The starting design is a nanobody modelled against VapC, a ribonuclease from Bacteroidota, with its CDR2 loop resting on a largely hydrophobic patch of the target's helices.

Target sequence: MNEPLLFDTSVWIDFLNKKSTPGADLLERYILSDDQIYLTPTILQEILQGIRDDAKYEQTKDTLAYFNVLDLPPVQAAIGAADLYRTLRKKGTTIRKSNDCLIAYYALEFSITLVHNDSDFDQIEQYTDLKVWSF

Starting nanobody: QVQLAETGGGLVQPGGARTLSCAASESIYGFFRLGWYRQAPGKPRELVAEIYVMGVEKYGDSLKGRFTISRDNAANTVNLQMNNLAPEDTALYYCNARLRVNGVSRDYWGQGTQVTVSS

Structure prediction before any mutation:
């Protein structure tokens, strides 16, 4: 069994669009090996809201339910993400996507390694204990 | 208890086509992997095709392009389209479903359906 991984939205989108990227290829390998794959509620929302075709939306929604979704009290997560954003700003780093702080907060709280294709997470890793997958 | 029933076998002429169907007694939405395997007399069982959650497909050596796996969640079936059949494809074809129950993988097998490609 390989370590559990949290796959960020950009990796899921590349995978679903059949784009070959290191993250999408890793996700495919995790599926084939039945290794532990995680999402957050925010990642789930971002994946699903981007699907325009109703049939594809329903299929993706049902199959994503197979994977594990990290669960935190939503007010705790909101406050934690806001604190993270403010801390990074005080260190001179402004995260472009506010959802990335929320996703990072989930990864930090569960000590789970994040697979991503978004430089925001590299910046967050620089100032936190966030674990980011190295390719 | 999941039960699988294969249909679509029989005698086929070389170069012909055939679709095998595997009907499941329960919904296949939650199954991690669905697959087709075959065993010819005197040979070990081999992978024909597998379809994983999120639609990832895997094929046995030299079968991709001639054989196509699909699932029909509404009909609760996993199907195998076989094209350009040759005598070497003669085998008993088995359906398999794998799911995870409380962290343990469980496999369910059908009884098999015979495909015979005449010379």
């Amino acid at each position: 069994m390989n370590e559990p991984l949290l796959f960020d939205t950009s990796v899921w989108i590349d995978f679903l669009n059949k784009k070959s990227t290191p993250g999408a290829d890793l996700l495919e390998r995790y599926i084939l090996s039945d290794d532990q794959i995680y999402l957050t509620p925010t990642i789930l929302q971002e994946i699903l809201q981007g699907i325009r075709d109703d049939a594809k939306y329903e299929q993706t929604k049902d199959t994503l339910a197979y994977f594990n979704v990290l669960d935190l009290p939503p007010v705790q997560a909101a406050i934690g993400a806001a604190d993270l954003y403010r801390t990074l700003r005080k260190k001179g780093t402004t995260i472009r996507k506010s959802n990335d702080c929320l996703i990072a907060y989930y990864a930090l709280e569960f000590s789970i390694t994040l697979v991503h294709n978004d430089s925001d997470f590299d910046q967050i890793e620089q100032y936190t204990d966030l674990k980011v997958w190295s390719f | 208890q999941v039960q699988l029933a294969e249909t679509g076998g029989g005698l086929v002429q070389p170069g012909g086509a055939r679709t095998l169907s595997c009907a499941a007694s329960e919904s296949i939405y939650g199954f991690f992997r669905l697959g087709w395997y075959r065993q010819a007399p005197g040979k070990p069982r081999e992978l024909v095709a597998e379809i994983y959650v999120m639609g990832v497909e895997k094929y046995g050596d030299s079968l991709k392009g001639r054989f196509t796996i699909s699932r029909d969640n509404a009909a609760n079936t996993v199907n195998l389209q076989m094209n350009n059949l040759a005598p070497e494809d003669t085998a008993l074809y088995y359906c398999n479903a794998r799911l995870r129950v409380n962290g343990v993988s469980r496999d369910y097998w059908g009884q098999g359906t015979q495909v015979t490609v005449s010379s």

All structures here are computed, and the effect of each swap is inferred from those predictions rather than measured. Residues are numbered sequentially along each chain, not by an antibody scheme.

In CDR2, Tyr52 lies against the target's Ile31 and Leu32, and Val56 meets the same pair along with Phe15 and Glu28. Between them in the loop, Val53 touches target Tyr66 and Phe67, while Met54 reaches target Phe15, Ile31, Thr63, Leu64 and Phe67. In CDR1, Tyr29 leans on target Asp62, and Phe32 on target Ile31, Asp34 and Tyr66. CDR3 adds a salt bridge from Arg100 to target Asp34.

What does Tyr52→Ile + Arg100→Lys do to predicted binding? The swaps replace the ring against target Ile31 and Leu32 and the arginine paired with target Asp34.

Result: Predicted binding suffers, so the starting design stays. The mutant cannot be placed reliably on the target, which leaves no contacts to explain the loss or to assign it to either swap.

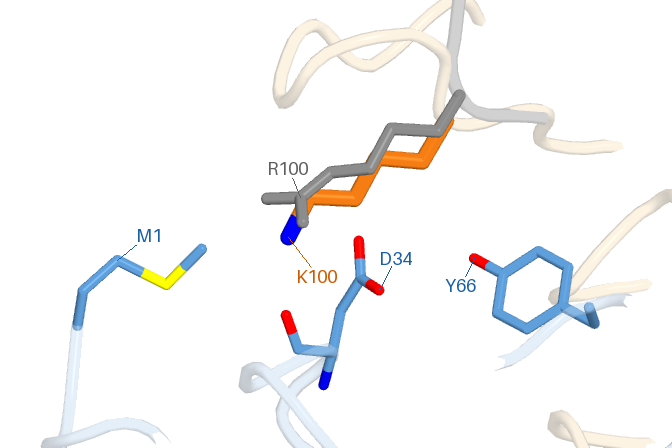
Arg100→Lys, with the mutant laid onto the earlier pose, the old side chain in gray, the new in orange, and target Met1, Asp34 and Tyr66 in blue. Here and below, any dashes link polar atoms that lie close in one sampled model; the discussion ignores those that don't recur across predictions.

Is a mutant with only Tyr52→Phe expected to be worse at binding than the starting design? The ring beside target Ile31 and Leu32 loses just its hydroxyl.

Result: No, it is predicted to be about equivalent, and it is not kept. Phenylalanine touches the same two residues, suggesting that the hydroxyl contributes little.

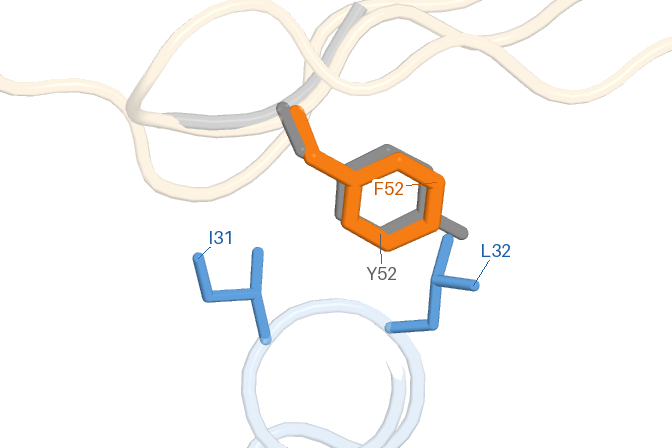
Tyr52→Phe beside target Ile31 and Leu32.

Would Tyr52→Phe + Val56→Leu + Arg100→Lys be expected to mature affinity? Tyr52 and Val56 share target Ile31 and Leu32, Val56 also meets target Phe15 and Glu28, and Arg100 pairs with target Asp34.

Result: Yes, predicted affinity rises, and all three swaps carry forward. Phe52 and Leu56 keep their predecessors' partners, while Lys100 lies against target Tyr66 and hydrogen-bonds to the backbone there and at Phe67. The pose shifts, bringing binder Phe32 onto target Phe67 and binder Val53 onto target Thr63. The larger leucine may fill the hydrophobic patch better, but its share cannot be separated from the others'.

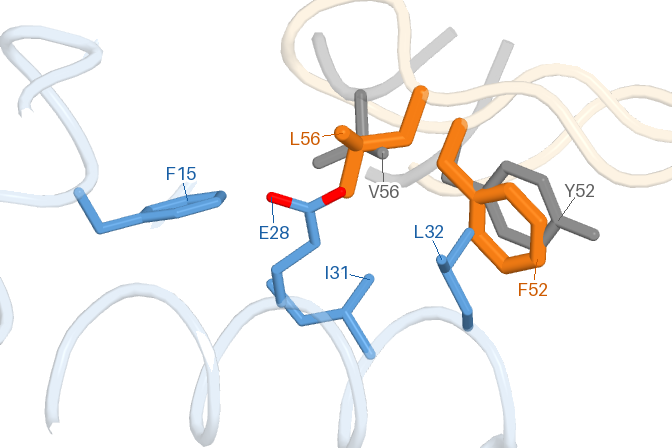
Val56→Leu and Tyr52→Phe with target Phe15, Glu28, Ile31 and Leu32.

Is Tyr29→Phe + Met54→Tyr an upgrade? In the current pose, Tyr29 touches target Gln59, and Met54 touches target Phe15, Leu16 and Lys18.

Result: Yes, a predicted upgrade, and both swaps stay. Phe29 meets target Asp62 and makes a backbone hydrogen bond to target Tyr66. Tyr54 spans target Phe15, Leu16, Ile31, Thr63 and Phe67, with a hydrogen bond to Thr63. Binder Lys100 trades its hydrogen bonds for a salt bridge to target Asp34. A broad ring with a polar tip plausibly suits the site around position 54, though either swap could be responsible.

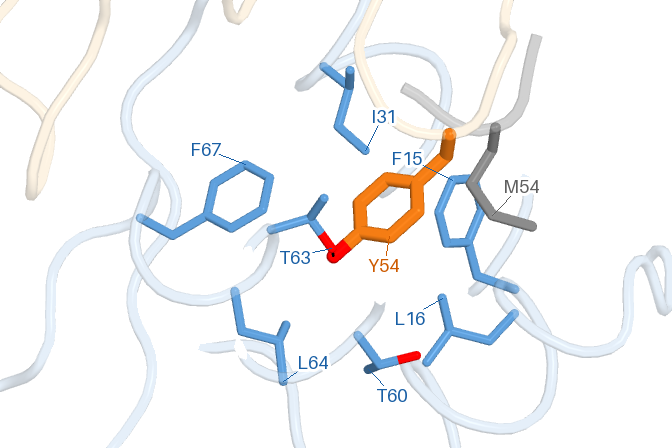
Met54→Tyr among target Phe15, Leu16, Ile31, Thr63 and Phe67.

How does Leu56→Val + Arg98→Gln affect modelled binding? Leu56 covers target Phe15, Glu28, Ile31 and Leu32, and Arg98 in CDR3 forms a salt bridge with target Asp34.

Result: Very unfavourably, with predicted binding falling sharply, and the mutant is dropped. No dependable pose emerges. Valine was workable in the starting design, which casts suspicion on the lost charge, but the smaller side chain may cost something too.

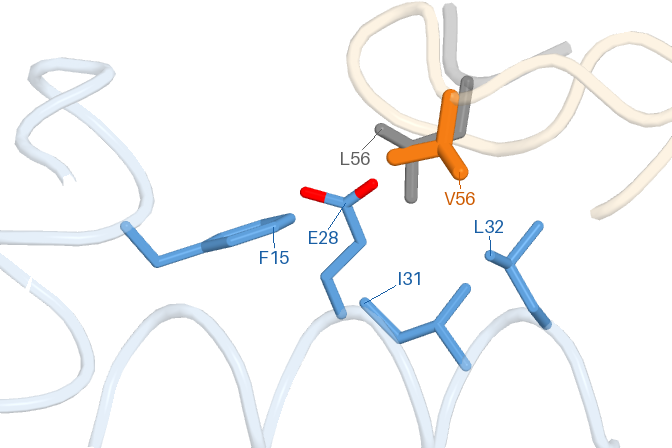
Leu56→Val with target Phe15, Glu28, Ile31 and Leu32.

Is Gly30→Phe + Phe52→Ile predicted to bind worse than the best design so far? Gly30 in CDR1 only grazes target Tyr66, while Phe52 rests on target Ile31 and Leu32.

Result: Yes, it is predicted to be far worse, and neither swap stays. Phe30 reaches target Asp62, but Ile52 retains only target Leu32, and binder Lys100 loses its salt bridge. Both mutants carrying Ile52 have fared poorly, hinting that a branched chain cannot replace the flat ring, although neither tests it alone.

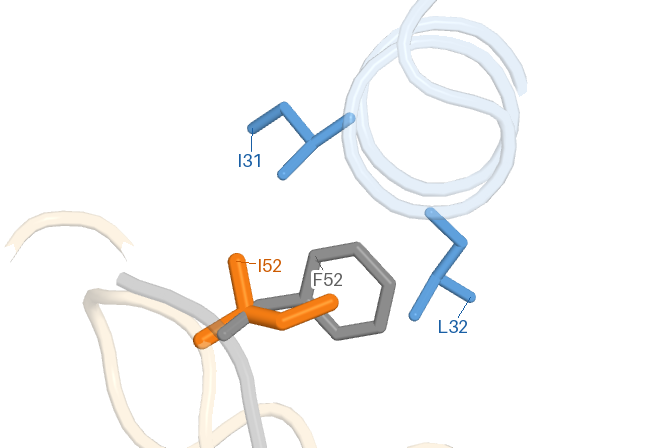
Phe52→Ile beside target Ile31 and Leu32.

Would Leu56→Lys count as predicted affinity maturation? The leucine sits among the target's hydrophobic Phe15, Ile31 and Leu32 and its acidic Glu28.

Result: No, it severely erodes predicted affinity, so leucine remains. The mutant finds no convincing placement. Burying a charge among greasy side chains probably costs more than any pairing with target Glu28 could repay.

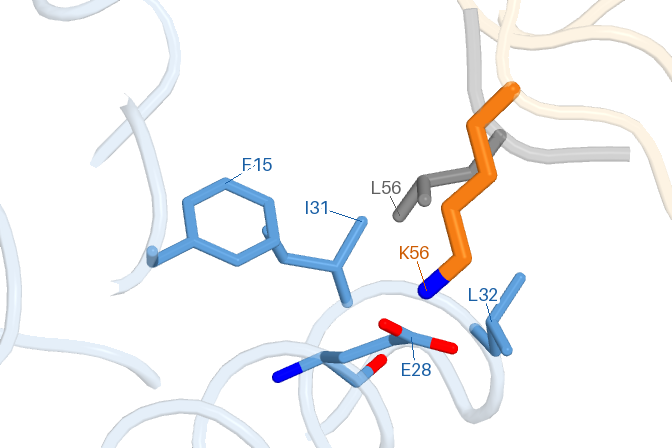
Leu56→Lys, laid onto the earlier pose, with target Phe15, Glu28, Ile31 and Leu32.

Is Gly103→Pro a step up? This CDR3 glycine shares a backbone-to-backbone hydrogen bond with target Tyr66.

Result: No, a predicted step down, and glycine stays. Pro103 merely brushes target Asn68, and binder Lys100 loses its bridge to target Asp34. Proline has no amide hydrogen to donate and restricts the backbone, either of which could explain the missing hydrogen bond.

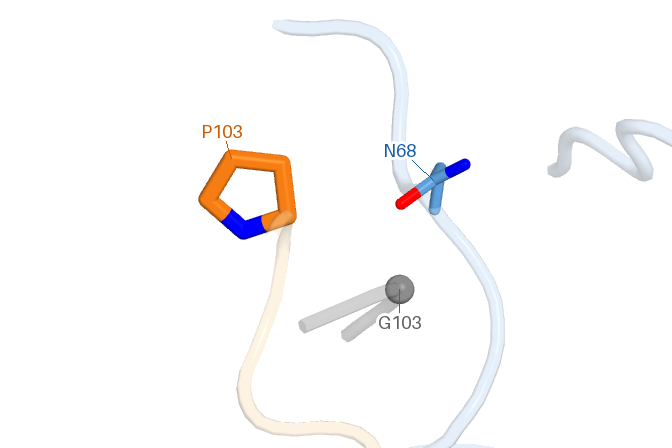
Gly103→Pro near target Asn68, with the old binder laid onto the new pose.

What is the effect of Tyr54→Glu? The tyrosine contacts target Phe15, Leu16, Ile31 and Phe67 and hydrogen-bonds to target Thr63.

Result: Unfavourable, as modelled binding weakens, and the swap is discarded. In a shifted pose, Glu54 still touches target Phe15 and Leu16, and it makes a salt bridge and a backbone hydrogen bond with target Lys18. These apparently do not compensate for leaving target Ile31, Thr63 and Phe67.

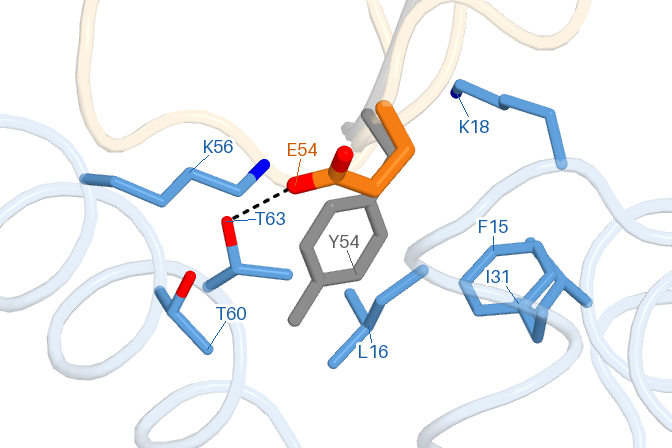
Tyr54→Glu with target Phe15, Leu16, Lys18, Ile31 and Thr63.

Is Tyr54→Arg + Arg98→Asn + Ser105→Ala expected to be a poorer binder than the best design so far? Tyr54 occupies the hydrophobic site, while in CDR3 Arg98 pairs with target Asp34 and Ser105 lightly touches it.

Result: Yes, far poorer by prediction, and nothing is kept. The nanobody adopts a different pose, with Arg54 still touching target Phe15 but forming salt bridges to target Asp25 and Glu28. Asn98 and Ala105 make no lasting contact. The new bridges seem a poor exchange for the old arrangement, though no single swap can be blamed.

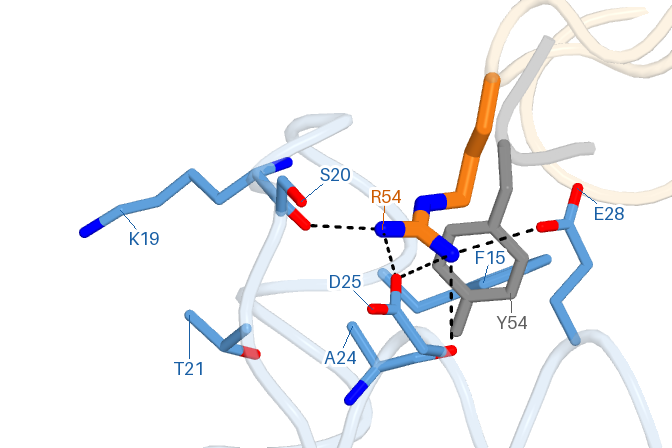
Tyr54→Arg near target Phe15, Lys19, Ala24, Asp25 and Glu28, with the old binder laid onto the new pose.

Would Gly30→Asn be expected to mature affinity? The glycine has only glancing contact with target Tyr66.

Result: Yes, computed affinity improves, and Asn30 carries forward. It too only grazes target Tyr66, but nearby binder Phe32 gains contact with target Asp34. A subtle adjustment of CDR1 is possible, though the contacts explain little.

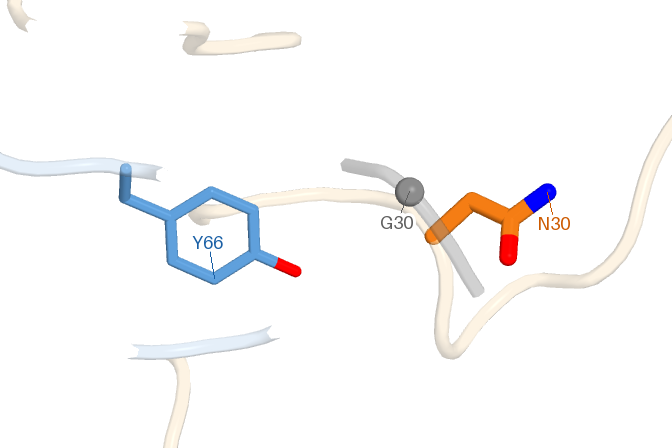
Gly30→Asn beside target Tyr66.

Is Arg106→Thr an upgrade? This CDR3 arginine has no consistent contact with the target.

Result: Yes, a predicted upgrade, and it is kept. Threonine makes no consistent contact either, so the interface offers no direct explanation.

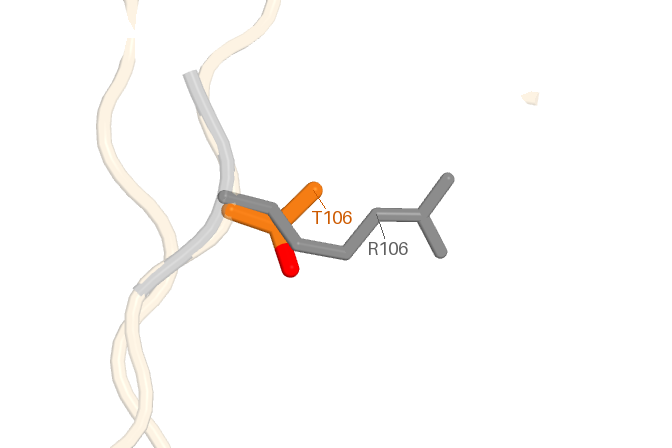
Arg106→Thr, with no target residue close enough to draw.

How does computed binding respond to Phe31→Leu + Phe32→Val + Val53→Ile? Binder Phe31 skims target Tyr66, Phe32 lies against target Ile31, Asp34, Tyr66 and Phe67, and Val53 meets target Thr63 and Tyr66.

Result: Predicted binding suffers greatly, and the mutant is set aside. Leu31 makes a backbone hydrogen bond to target Tyr66, and Ile53 touches target Tyr66 and Phe67, but Val32 reaches only Tyr66. Binder Lys58 and Asn102 also lose hydrogen bonds to the target's backbone. Removing the well-connected ring at position 32 is a likely cause, though it is not tested alone.

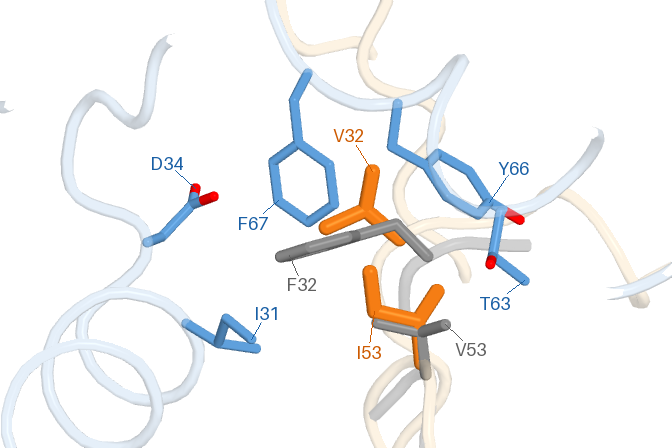
Phe32→Val and Val53→Ile with target Ile31, Asp34, Thr63, Tyr66 and Phe67.

Is Arg33→Ala + Glu57→Leu + Val101→Tyr predicted to bind worse than the best design so far? Arg33 in CDR1 has no stable target contact, Glu57 in CDR2 brushes target Leu32, and Val101 in CDR3 skims target Ala65 and Tyr66.

Result: No, it is predicted to bind better, and all three swaps stay. Tyr101 settles against target Ala65, while Ala33 and Leu57 remain as peripheral as their predecessors. Binder Ser105 gains a hydrogen bond to target Asp34, although binder Phe29 and Asn102 lose theirs to target Tyr66 and Val69, respectively. The new ring may help, but so might the removal of either charge.

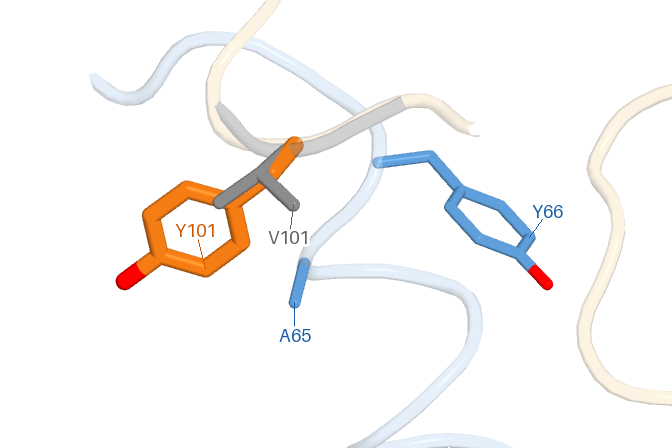
Val101→Tyr beside target Ala65 and Tyr66.

Would Tyr54→Asn be a predicted affinity-maturing swap? The tyrosine now touches target Phe15, Leu16, Ile31 and Phe67, with a hydrogen bond to target Thr63 and a backbone one to target Lys18.

Result: No, predicted affinity drops steeply, and tyrosine stays. The pose shifts, leaving Asn54 in faint contact with target Asp62. Binder Phe32 and Arg98 lose target Asp34, and binder Leu56 loses target Phe15. Such widespread changes from one swap suggest that the ring anchors the pose.

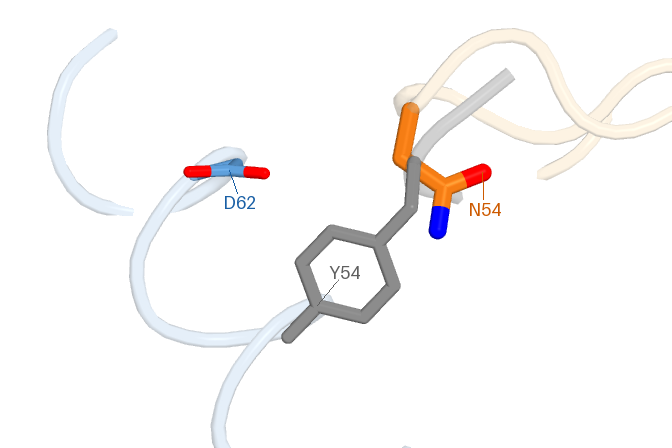
Tyr54→Asn near target Asp62, with the old binder laid onto the new pose.

Is Phe29→Leu an upgrade? By now this CDR1 ring only brushes target Tyr66.

Result: No, more of a sidegrade in the prediction, so phenylalanine remains. Leucine makes the same faint contact, suggesting that this side chain carries little of the interface.

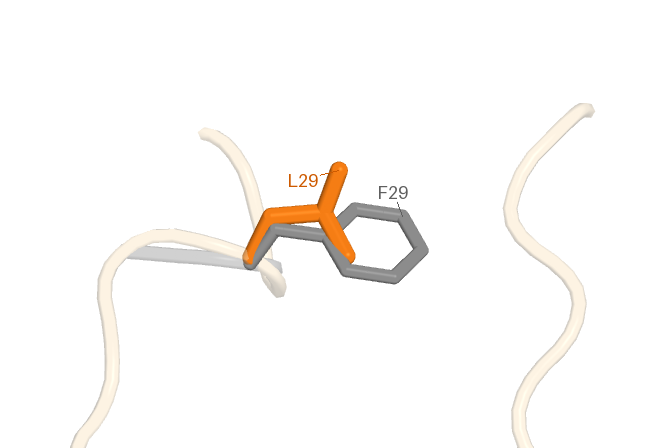
Phe29→Leu, with no target residue close enough to draw.

The best design overall carries Tyr29→Phe + Gly30→Asn + Arg33→Ala + Tyr52→Phe + Met54→Tyr + Val56→Leu + Glu57→Leu + Arg100→Lys + Val101→Tyr + Arg106→Thr. It is predicted to bind far better than the starting design, with a confidently modelled interface.

Final nanobody: QVQLAETGGGLVQPGGARTLSCAASESIFNFFALGWYRQAPGKPRELVAEIFVYGLLKYGDSLKGRFTISRDNAANTVNLQMNNLAPEDTALYYCNARLKYNGVSTDYWGQGTQVTVSS

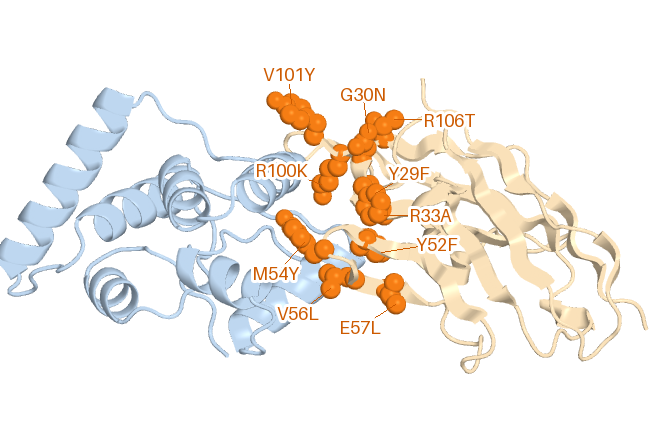
The whole final complex, with the target in pale blue, the binder in pale orange and the side chains that differ from the start as orange spheres.

So what does this target want from a binder? The predictions favor hydrophobic cover for its Phe15, Leu16, Ile31, Leu32 and Phe67, supplied mostly by CDR2. The clearest preferences are tyrosine at binder position 54, which also hydrogen-bonds to target Thr63, and leucine at 56. Aromatic rings at binder positions 52 and 32 also appear favored, though that evidence comes from combined swaps.

Beside that patch, the predictions favor a CDR3 that meets target Asp34 with positive side chains at 98 and 100 and a hydroxyl at 105. The same loop lays Tyr101 on target Ala65, while its Asn102 and Gly103 pair with the target's backbone at Ala65 and Tyr66. Binder Asn30 and Thr106 help for less evident reasons, and position 29 tolerates leucine as well as phenylalanine.

The predictions disfavor charged or small polar residues at binder position 54, lysine at 56 and proline at 103, and probably also branched replacements for the rings at 32 and 52 or loss of the charge at 98. In these models, new salt bridges do not make up for giving up cover of the hydrophobic patch.